The target was a bacterial protein of the polyketide cyclase / dehydrase and lipid transport family, possibly a single domain of it: MSKQLSAHVGIAATPERVWEVLTDLAAYPEWNPFIVRAEGAVGPGRRLTLTMQPVGGRAMTMRPRLIEVDAGRVLRWRGRLVMPGLMDAEHTFALQPQAGGTRLVQSETFRGILVPFVAASLDRSTLPAFAAMNEALKRRAEEPARTGAVAAGGTGSGTP

The starting binder was a nanobody: QVQLQESGGGLVQAGGSLRLSCAASGSIDDDTTVGWYRQAPGKLRELVAAILPRNYLLYADSVKGRFTISRDNAKNTVYLQMNSLKAEDTAVYYCNALDHEGAFFYEYWGQGTQVTVSS

Computed backbone of the complex, before any changes:
Amino acid sequence: MSKQLSAHVGIAATPERVWEVLTDLAAYPEWNPFIVRAEGAVGPGRRLTLTMQPVGGRAMTMRPRLIEVDAGRVLRWRGRLVMPGLMDAEHTFALQPQAGGTRLVQSETFRGILVPFVAASLDRSTLPAFAAMNEALKRRAEEPARTGAVAAGGTGSGTP
Amino acid sequence: QVQLQESGGGLVQAGGSLRLSCAASGSIDDDTTVGWYRQAPGKLRELVAAILPRNYLLYADSVKGRFTISRDNAKNTVYLQMNSLKAEDTAVYYCNALDHEGAFFYEYWGQGTQVTVSS
């Protein structure tokens, strides 16, 4: 059994800027409404530790493996529930240059025998979470630089 | 939070039977996927049997007709009746529960119980 979710957003920033936000794992708590903590090294084959906070639900931690890291174009990871065949998920962020910035497509493909039992919940709750994450990523990536070309780290206050 | 404790493993002759039990410390219900997995030395952990939501039963091909999974929700216990045991059934057997809220599954594992089938 297989199911795919996909959500997209246009971002008024370069693919390189979107990539910087997406791969700055330490900053996820500052902007990401769904992945509230992210740790690990960004490279093919590396594991991430992601803490997710569903709306109205319990936090959960997962440790997916990065399977594609193509800077400025694709970040993809794979998670596995228990063992092959029950439920596997591949999560993809695809960045496409477009007029005015970047088209971001966030998608996830779920495979396994448990997929039918959660399919309605994926549409009802997971897809809107992707959309919310897309909007938060867009907002973060479109923020102007806070301290210019040589800034070491701004306080972040006062910049609408 | 669910804690799982397996019991009932041991040494048995080929052709014999064992019954494994998995006691859960928290409530498990019909939406909780429960199952038994096993791992032999040098091999990957594999599914043996599971009870999916709506009491859909799943068995590995290698155990169909010989093993029966069941649960007693009033006792918070999952069982695996293993009959016609073979040497290749030798492994550590683990109880697993997947509690889900919406589309998320929360995994809980027991510590495992050894089953050794002598030929």

The site was largely hydrophobic. It took in the target's helical Phe117, Val118 and Leu122, its strand residue Met60, and loops bearing Phe34, Leu81, Val82, Ile113, Leu114 and the charged Arg58. The nanobody met it mainly with CDR3, helped by CDR2 and the framework.

Every structure and outcome we will discuss was computed, with no assay behind it. Each variant was compared with the reference, the best design up to that point, and residues are numbered sequentially along each chain rather than by an antibody scheme.

## Variant 1: Glu107Phe

We began in CDR3, where Glu107 lay against the target's Leu81 and Val82 and hydrogen-bonded to the Val82 backbone. Upon Glu107Phe, the complex was predicted to form less readily. The ring kept only the Val82 packing, and the binder's Tyr37, Leu47 and Leu98 also lost contacts with that loop. A bulky ring probably disturbed the fit along this edge.

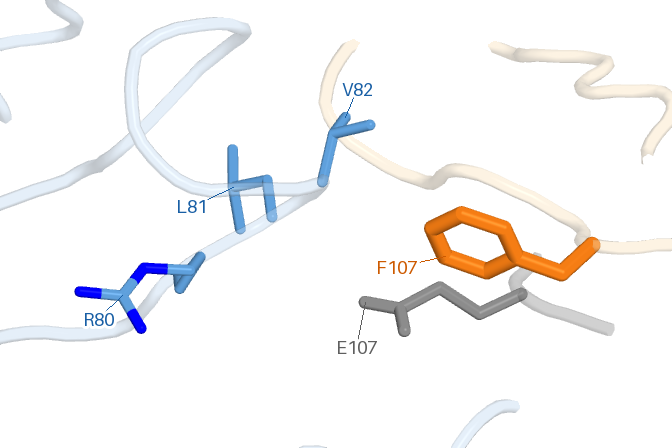
Glu107Phe beside target Arg80, Leu81 and Val82, with the old side chain gray, the new one orange and target residues blue. Dashes in these pictures mark polar contacts in a single prediction; some don't hold up in repeat predictions, and the text doesn't count them.

## Variant 2: Tyr56Met+Leu58His+Asn96Val+Phe105Arg

In CDR2, Tyr56 touched target Phe117 and Leu58 touched Ile113. In CDR3, Asn96 grazed target Val82, while Phe105 sat among Leu81, Met87, Leu114 and Val118. Together, the substitutions greatly weakened predicted affinity. Met56 and His58 kept their partners, but Val96 had none and Arg105 only brushed its surroundings. A charge in that oily pocket is the likeliest culprit, though it was not tested alone.

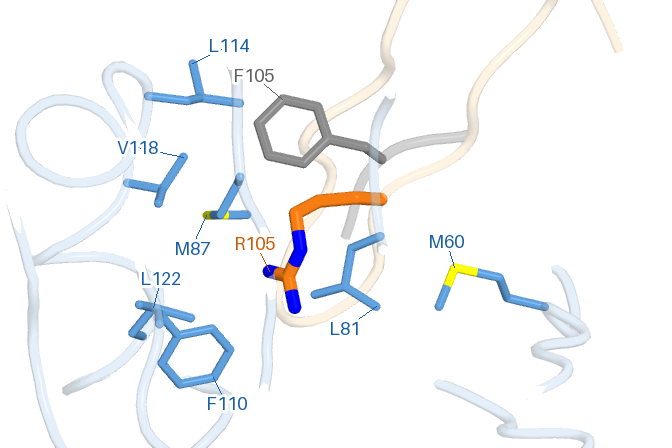
Phe105Arg among target Leu81, Met87, Leu114, Val118 and neighbors.

## Variant 3: Leu52Phe

The binder's Leu52, in CDR2, rested on target Ile113, Leu114 and Phe117. With Leu52Phe, computed binding came out weaker than the reference. The ring met the same residues, so the contacts do not explain the loss.

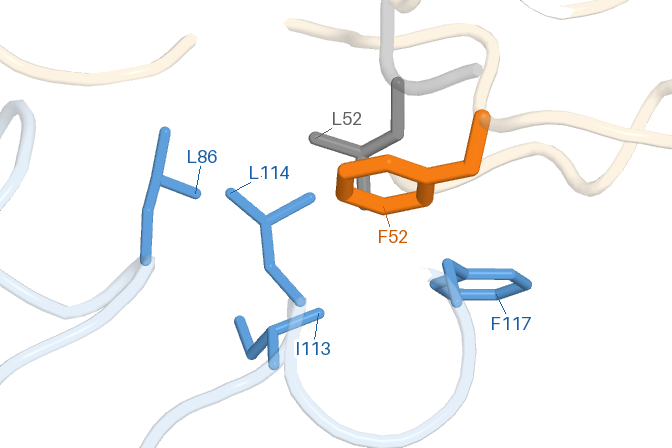
Leu52Phe beside target Leu86, Ile113, Leu114 and Phe117.

## Variant 4: Tyr108Phe

Tyr108, at the end of CDR3, hydrogen-bonded to target Arg58. Modelled binding with Tyr108Phe worsened. Lacking the hydroxyl, the ring merely skimmed the arginine, which suggests that the hydrogen bond was useful.

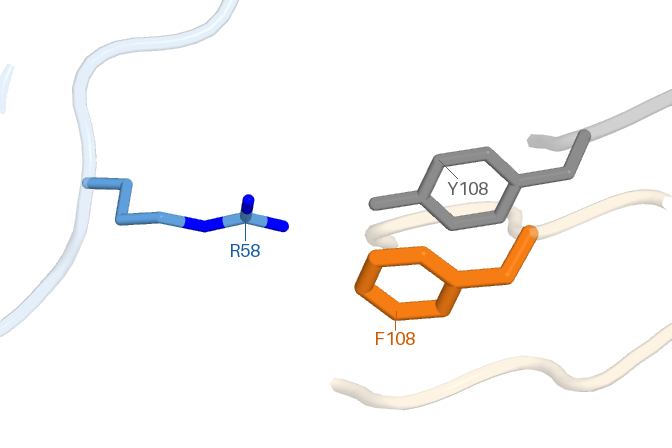
Tyr108Phe beside target Arg58.

## Variant 5: Phe104Ala

Consider Phe104Ala, at a CDR3 residue that nestled against target Phe34, Pro54 and Met60. Relative to the reference, predicted affinity was lowered. Alanine hardly reached Pro54 and Met60, and the binder's Glu101 lost its hold on target Arg58. This hollow apparently needed more than a methyl group to fill it.

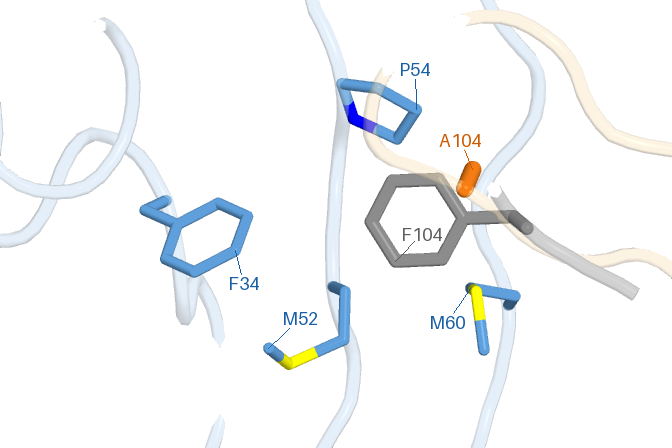
Phe104Ala among target Phe34, Met52, Pro54 and Met60.

## Variant 6: Thr32Val+Arg54Leu+His100Phe+Glu107Gln

Thr32, in CDR1, had no lasting partner. Arg54, in CDR2, brushed target Phe117, His100 in CDR3 brushed Val118, and Glu107 held Leu81 and Val82. These substitutions rendered the binder much less sticky in the prediction. Phe100 gained packing against target Leu114 and Val118, but Phe105 lost Leu114. Gln107 lost the backbone hydrogen bond, and neither Val32 nor Leu54 engaged the target. The losses may have outweighed the gain, but we cannot assign blame.

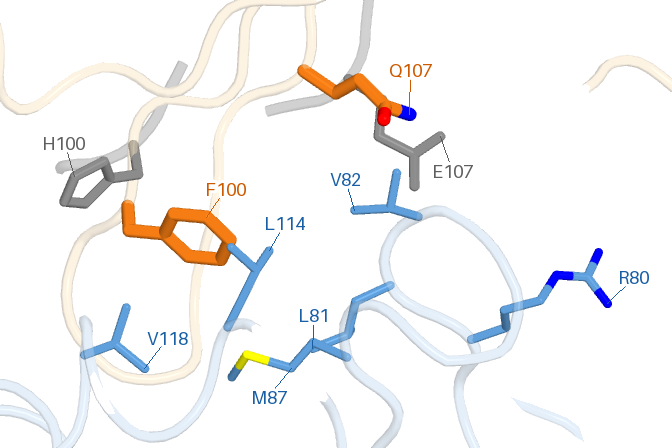
Glu107Gln and His100Phe near target Leu81, Val82, Leu114 and Val118.

## Variant 7: Tyr56His

Back in CDR2, Tyr56 leaned on target Phe117. Upon Tyr56His, the modelled complex formed less readily. Histidine still touched Phe117, but the binder's Tyr37, Leu47 and Leu98 lost contacts with the target's Leu81 to Met83 stretch. The smaller, more polar ring may have seated the binder less well.

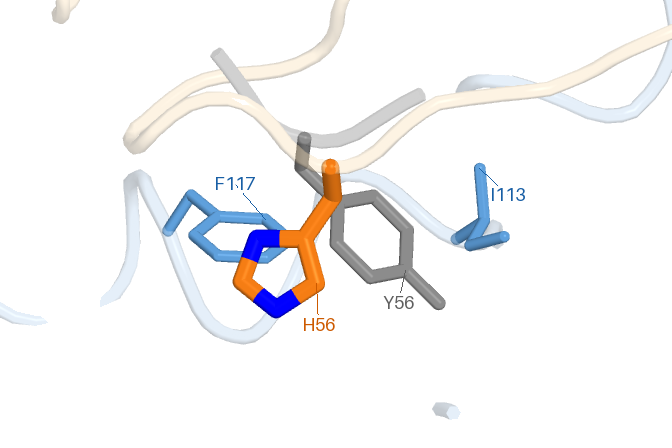
Tyr56His beside target Ile113 and Phe117.

## Variant 8: Leu52Phe+His100Trp+Ala103Met+Glu107Asn

The binder's Leu52 lay on target Ile113, Leu114 and Phe117, and His100 grazed Val118. Ala103, in the middle of CDR3, touched target Ser121 and Leu122, and Glu107 held Leu81 and Val82. This combination improved predicted affinity and became the reference.

Met103 reached into a pocket of target Phe34, Met52, Leu81, Phe110, Thr126 and Phe130, with a backbone hydrogen bond to Thr126. Trp100 covered target Leu114, Phe117 and Val118, and the binder's Glu101 and Gly102 gained hydrogen bonds to Ser125. Phe52 kept the leucine's partners, while Asn107 only skimmed Val82.

The added hydrophobic burial at 100 and 103 is a plausible explanation, though neither substitution was isolated. Leu52Phe had been unfavorable alone, so it may simply have been carried along.

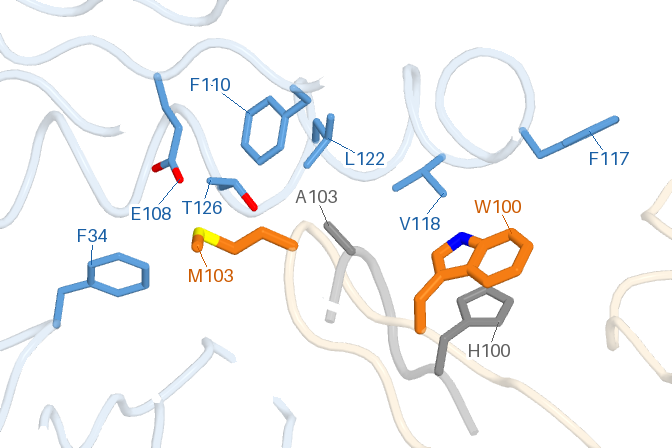
Ala103Met and His100Trp among target Phe34, Phe110, Phe117, Val118 and Thr126.

## Variant 9: Phe104Ile

In the new reference, Phe104 touched target Phe34, Met52, Pro54 and Met60. With Phe104Ile, computed binding came out stronger, and this variant became the reference. Isoleucine kept the same partners, and the binder's Tyr106 lost its contact with Met60, so contacts alone do not explain the gain. Perhaps a branched side chain, bulkier than alanine but smaller than phenylalanine, fitted better beside Met103.

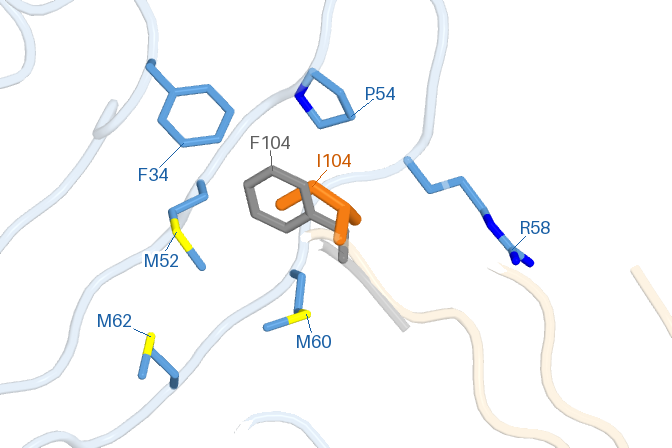
Phe104Ile among target Phe34, Met52, Pro54 and Met60.

## Variant 10: Tyr106Asn

Tyr106, in CDR3, lay along target Arg58 and hydrogen-bonded to its backbone. Predicted binding with Tyr106Asn worsened sharply. The binder could not be placed reliably, leaving no new contacts to read. Asparagine was probably too short to do both of the tyrosine's jobs.

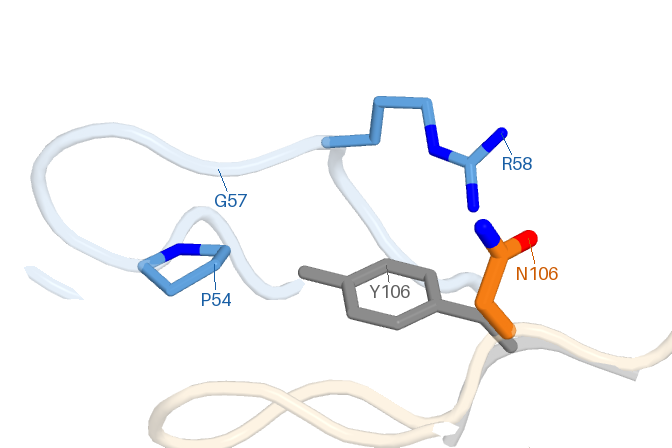
Tyr106Asn, laid onto the earlier design's pose, near target Pro54, Gly57 and Arg58.

## Variant 11: Tyr106Glu

Consider Tyr106Glu, which put an acid in place of the same ring along target Arg58. Expected affinity fell far below the reference, and the binding pose was again uncertain. A complementary charge apparently could not replace the ring's packing and its hydrogen bond to the backbone.

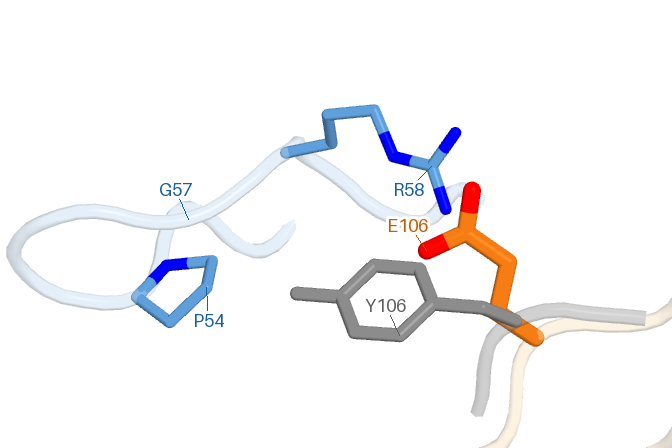
Tyr106Glu, laid onto the earlier design's pose, near target Pro54, Gly57 and Arg58.

## Variant 12: Pro53Val+Arg54Lys+Glu101Arg+Phe105Leu

The binder's Pro53 and Arg54 both touched target Phe117. Glu101 hydrogen-bonded to target Ser125, and Phe105 sat among Leu81, Val82, Met87, Leu114 and Val118. These substitutions left the binder far less sticky in the prediction, with no dependable pose. Reversing the charge at 101, shrinking 105 or loosening CDR2 by removing its proline could each have contributed.

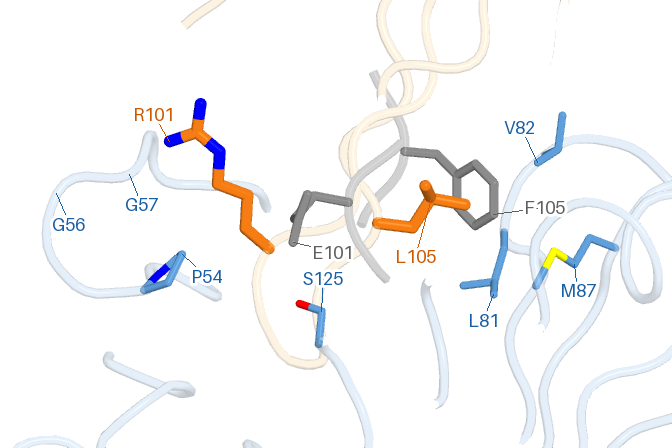
Phe105Leu and Glu101Arg near target Pro54, Leu81, Val82, Met87 and Ser125.

## Variant 13: Arg54Lys

Next came Arg54Lys alone, at the CDR2 arginine resting against target Phe117. Upon this substitution, the complex was predicted to form about as readily, and the reference stayed. Lysine made no persistent contact, so the arginine's packing seemed dispensable. That also makes Arg54Lys an unlikely sole cause of the previous result.

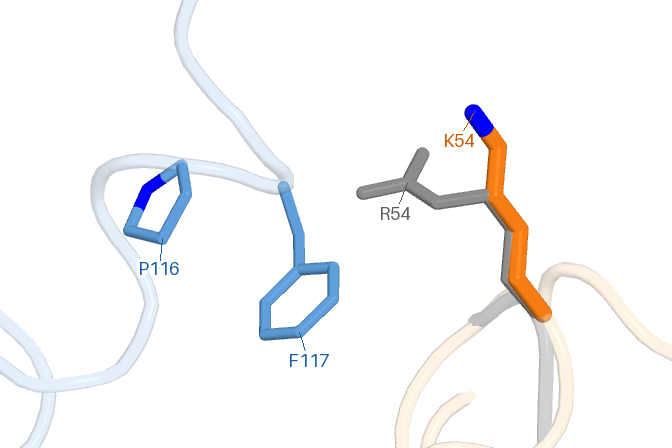
Arg54Lys near target Pro116 and Phe117.

## Variant 14: Leu58Met

The binder's Leu58 by now only grazed target Ile113. Leu58Met left predicted affinity essentially as it was and was not kept. Methionine made fuller contact with Ile113, but one sizeable hydrophobic side chain seemed to serve as well as the other.

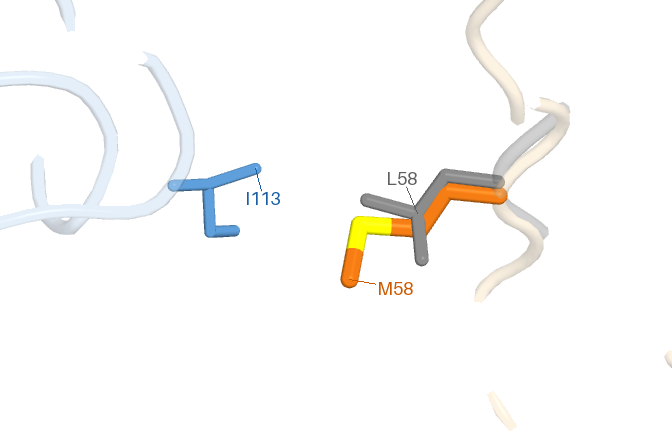
Leu58Met beside target Ile113.

## Variant 15: Leu58Gly

Leu58Gly removed that same side chain beside target Ile113 altogether. Computed binding came out much weaker than the reference, and no trustworthy pose emerged. So light a contact hardly explains this. Leucine may have supported the neighboring CDR2 residues, or glycine may have made the backbone too flexible.

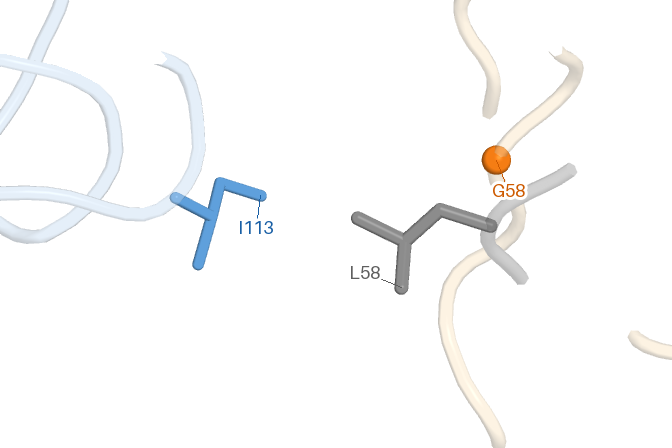
Leu58Gly beside target Ile113.

## Variant 16: Tyr56Glu+Leu58Ala+Phe105Gly+Tyr106Asn

The binder's Tyr56 touched target Phe117, Leu58 brushed Ile113, Phe105 filled the pocket between Leu81 and Val118, and Tyr106 held Arg58. Modelled binding with these substitutions worsened drastically, and the binder's position was unresolved. Tyr106Asn alone had already caused a large loss, so this tells us little about the others.

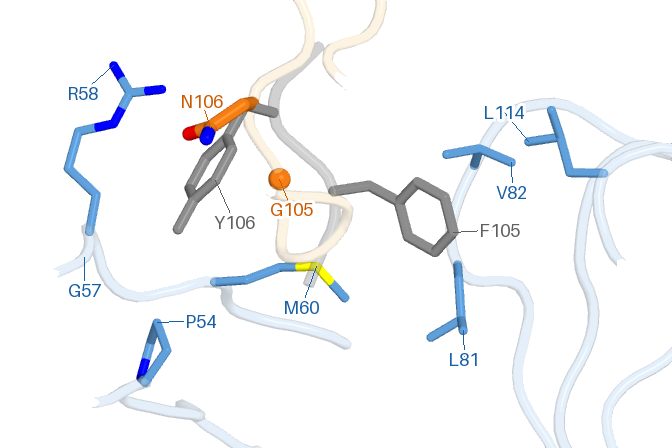
Phe105Gly and Tyr106Asn, laid onto the earlier design's pose, near target Arg58, Met60, Leu81, Val82 and Leu114.

## Variant 17: Gly102Ser

Consider Gly102Ser, where the CDR3 backbone hydrogen-bonded to target Ser121 and Ser125. Predicted affinity was greatly lowered, and no reliable complex was obtained. The loop probably ran too close to the target's helix to admit a side chain, or needed a bend that glycine adopts most easily.

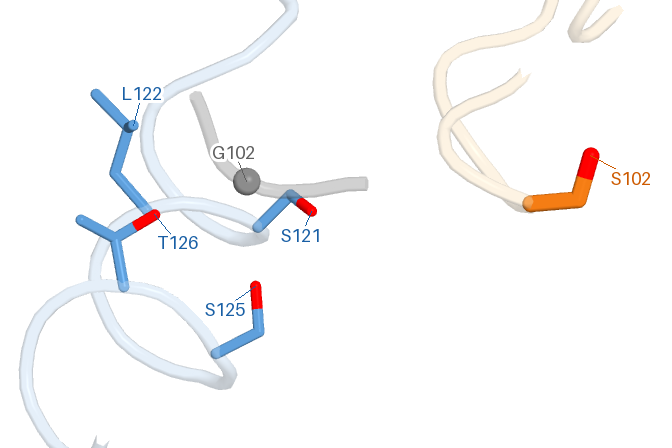
Gly102Ser, laid onto the earlier design's pose, beside target Ser121, Leu122, Ser125 and Thr126.

## Variant 18: Trp100Tyr+Gly102Trp+Met103Ile+Phe105Val

Within CDR3, Trp100 covered target Leu114, Phe117 and Val118, and Gly102 bonded to Ser121 and Ser125. Met103 occupied the pocket lined by target Phe34 and Phe110, and Phe105 the one by Met87. The substitutions made the binder much less sticky in the prediction, with its placement in doubt. Since even serine was poorly tolerated at 102, tryptophan there may have sufficed, though the other changes could also have loosened the packing.

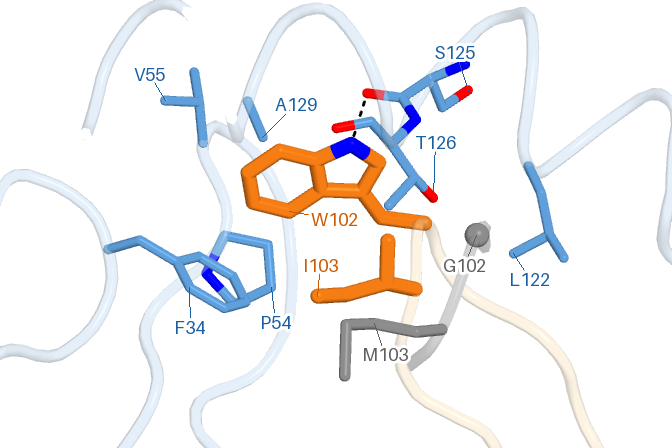
Met103Ile and Gly102Trp near target Phe34, Pro54, Leu122, Ser125 and Thr126.

## What the predictions favored

The best design overall was variant 9, carrying Leu52Phe+His100Trp+Ala103Met+Phe104Ile+Glu107Asn. It had a confidently modelled interface and was predicted to bind far better than the starting nanobody.

Its sequence was: QVQLQESGGGLVQAGGSLRLSCAASGSIDDDTTVGWYRQAPGKLRELVAAIFPRNYLLYADSVKGRFTISRDNAKNTVYLQMNSLKAEDTAVYYCNALDWEGMIFYNYWGQGTQVTVSS

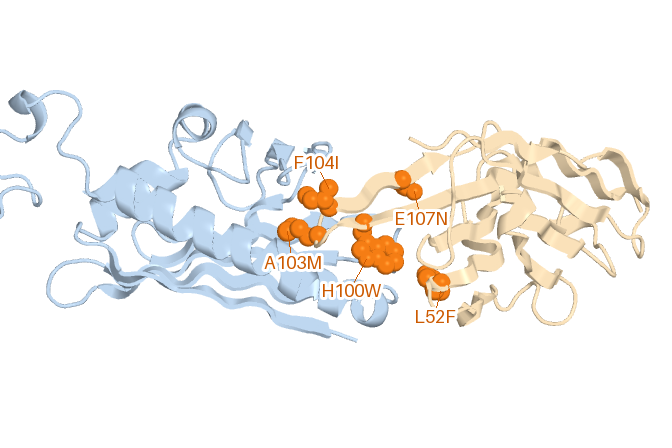
The whole final complex, with the target pale blue, the binder pale orange and the side chains that differ from the start as orange spheres.

Against this target, the predictions favored a CDR3 that filled the hydrophobic pockets. Trp100 lay over target Leu114, Phe117 and Val118, the long, flexible Met103 reached toward Phe110 and Phe130, and Phe105 sat by Leu81 and Met87, although these positions were only ever changed in combinations. The evidence was more direct at 104, where isoleucine was preferred to phenylalanine, and phenylalanine to alanine.

Around that core, the predictions favored glycine at 102, bringing the backbone up to the target's serines, and tyrosines at 106 and 108 to hydrogen-bond with target Arg58. In CDR2, they favored tyrosine at 56 against target Phe117 and leucine or methionine at 58, while 54 accepted arginine or lysine.

They argued against a side chain at 102, glycine at 58, asparagine or glutamate in place of Tyr106, phenylalanine at 107 and, less certainly, a charged or smaller residue at 105.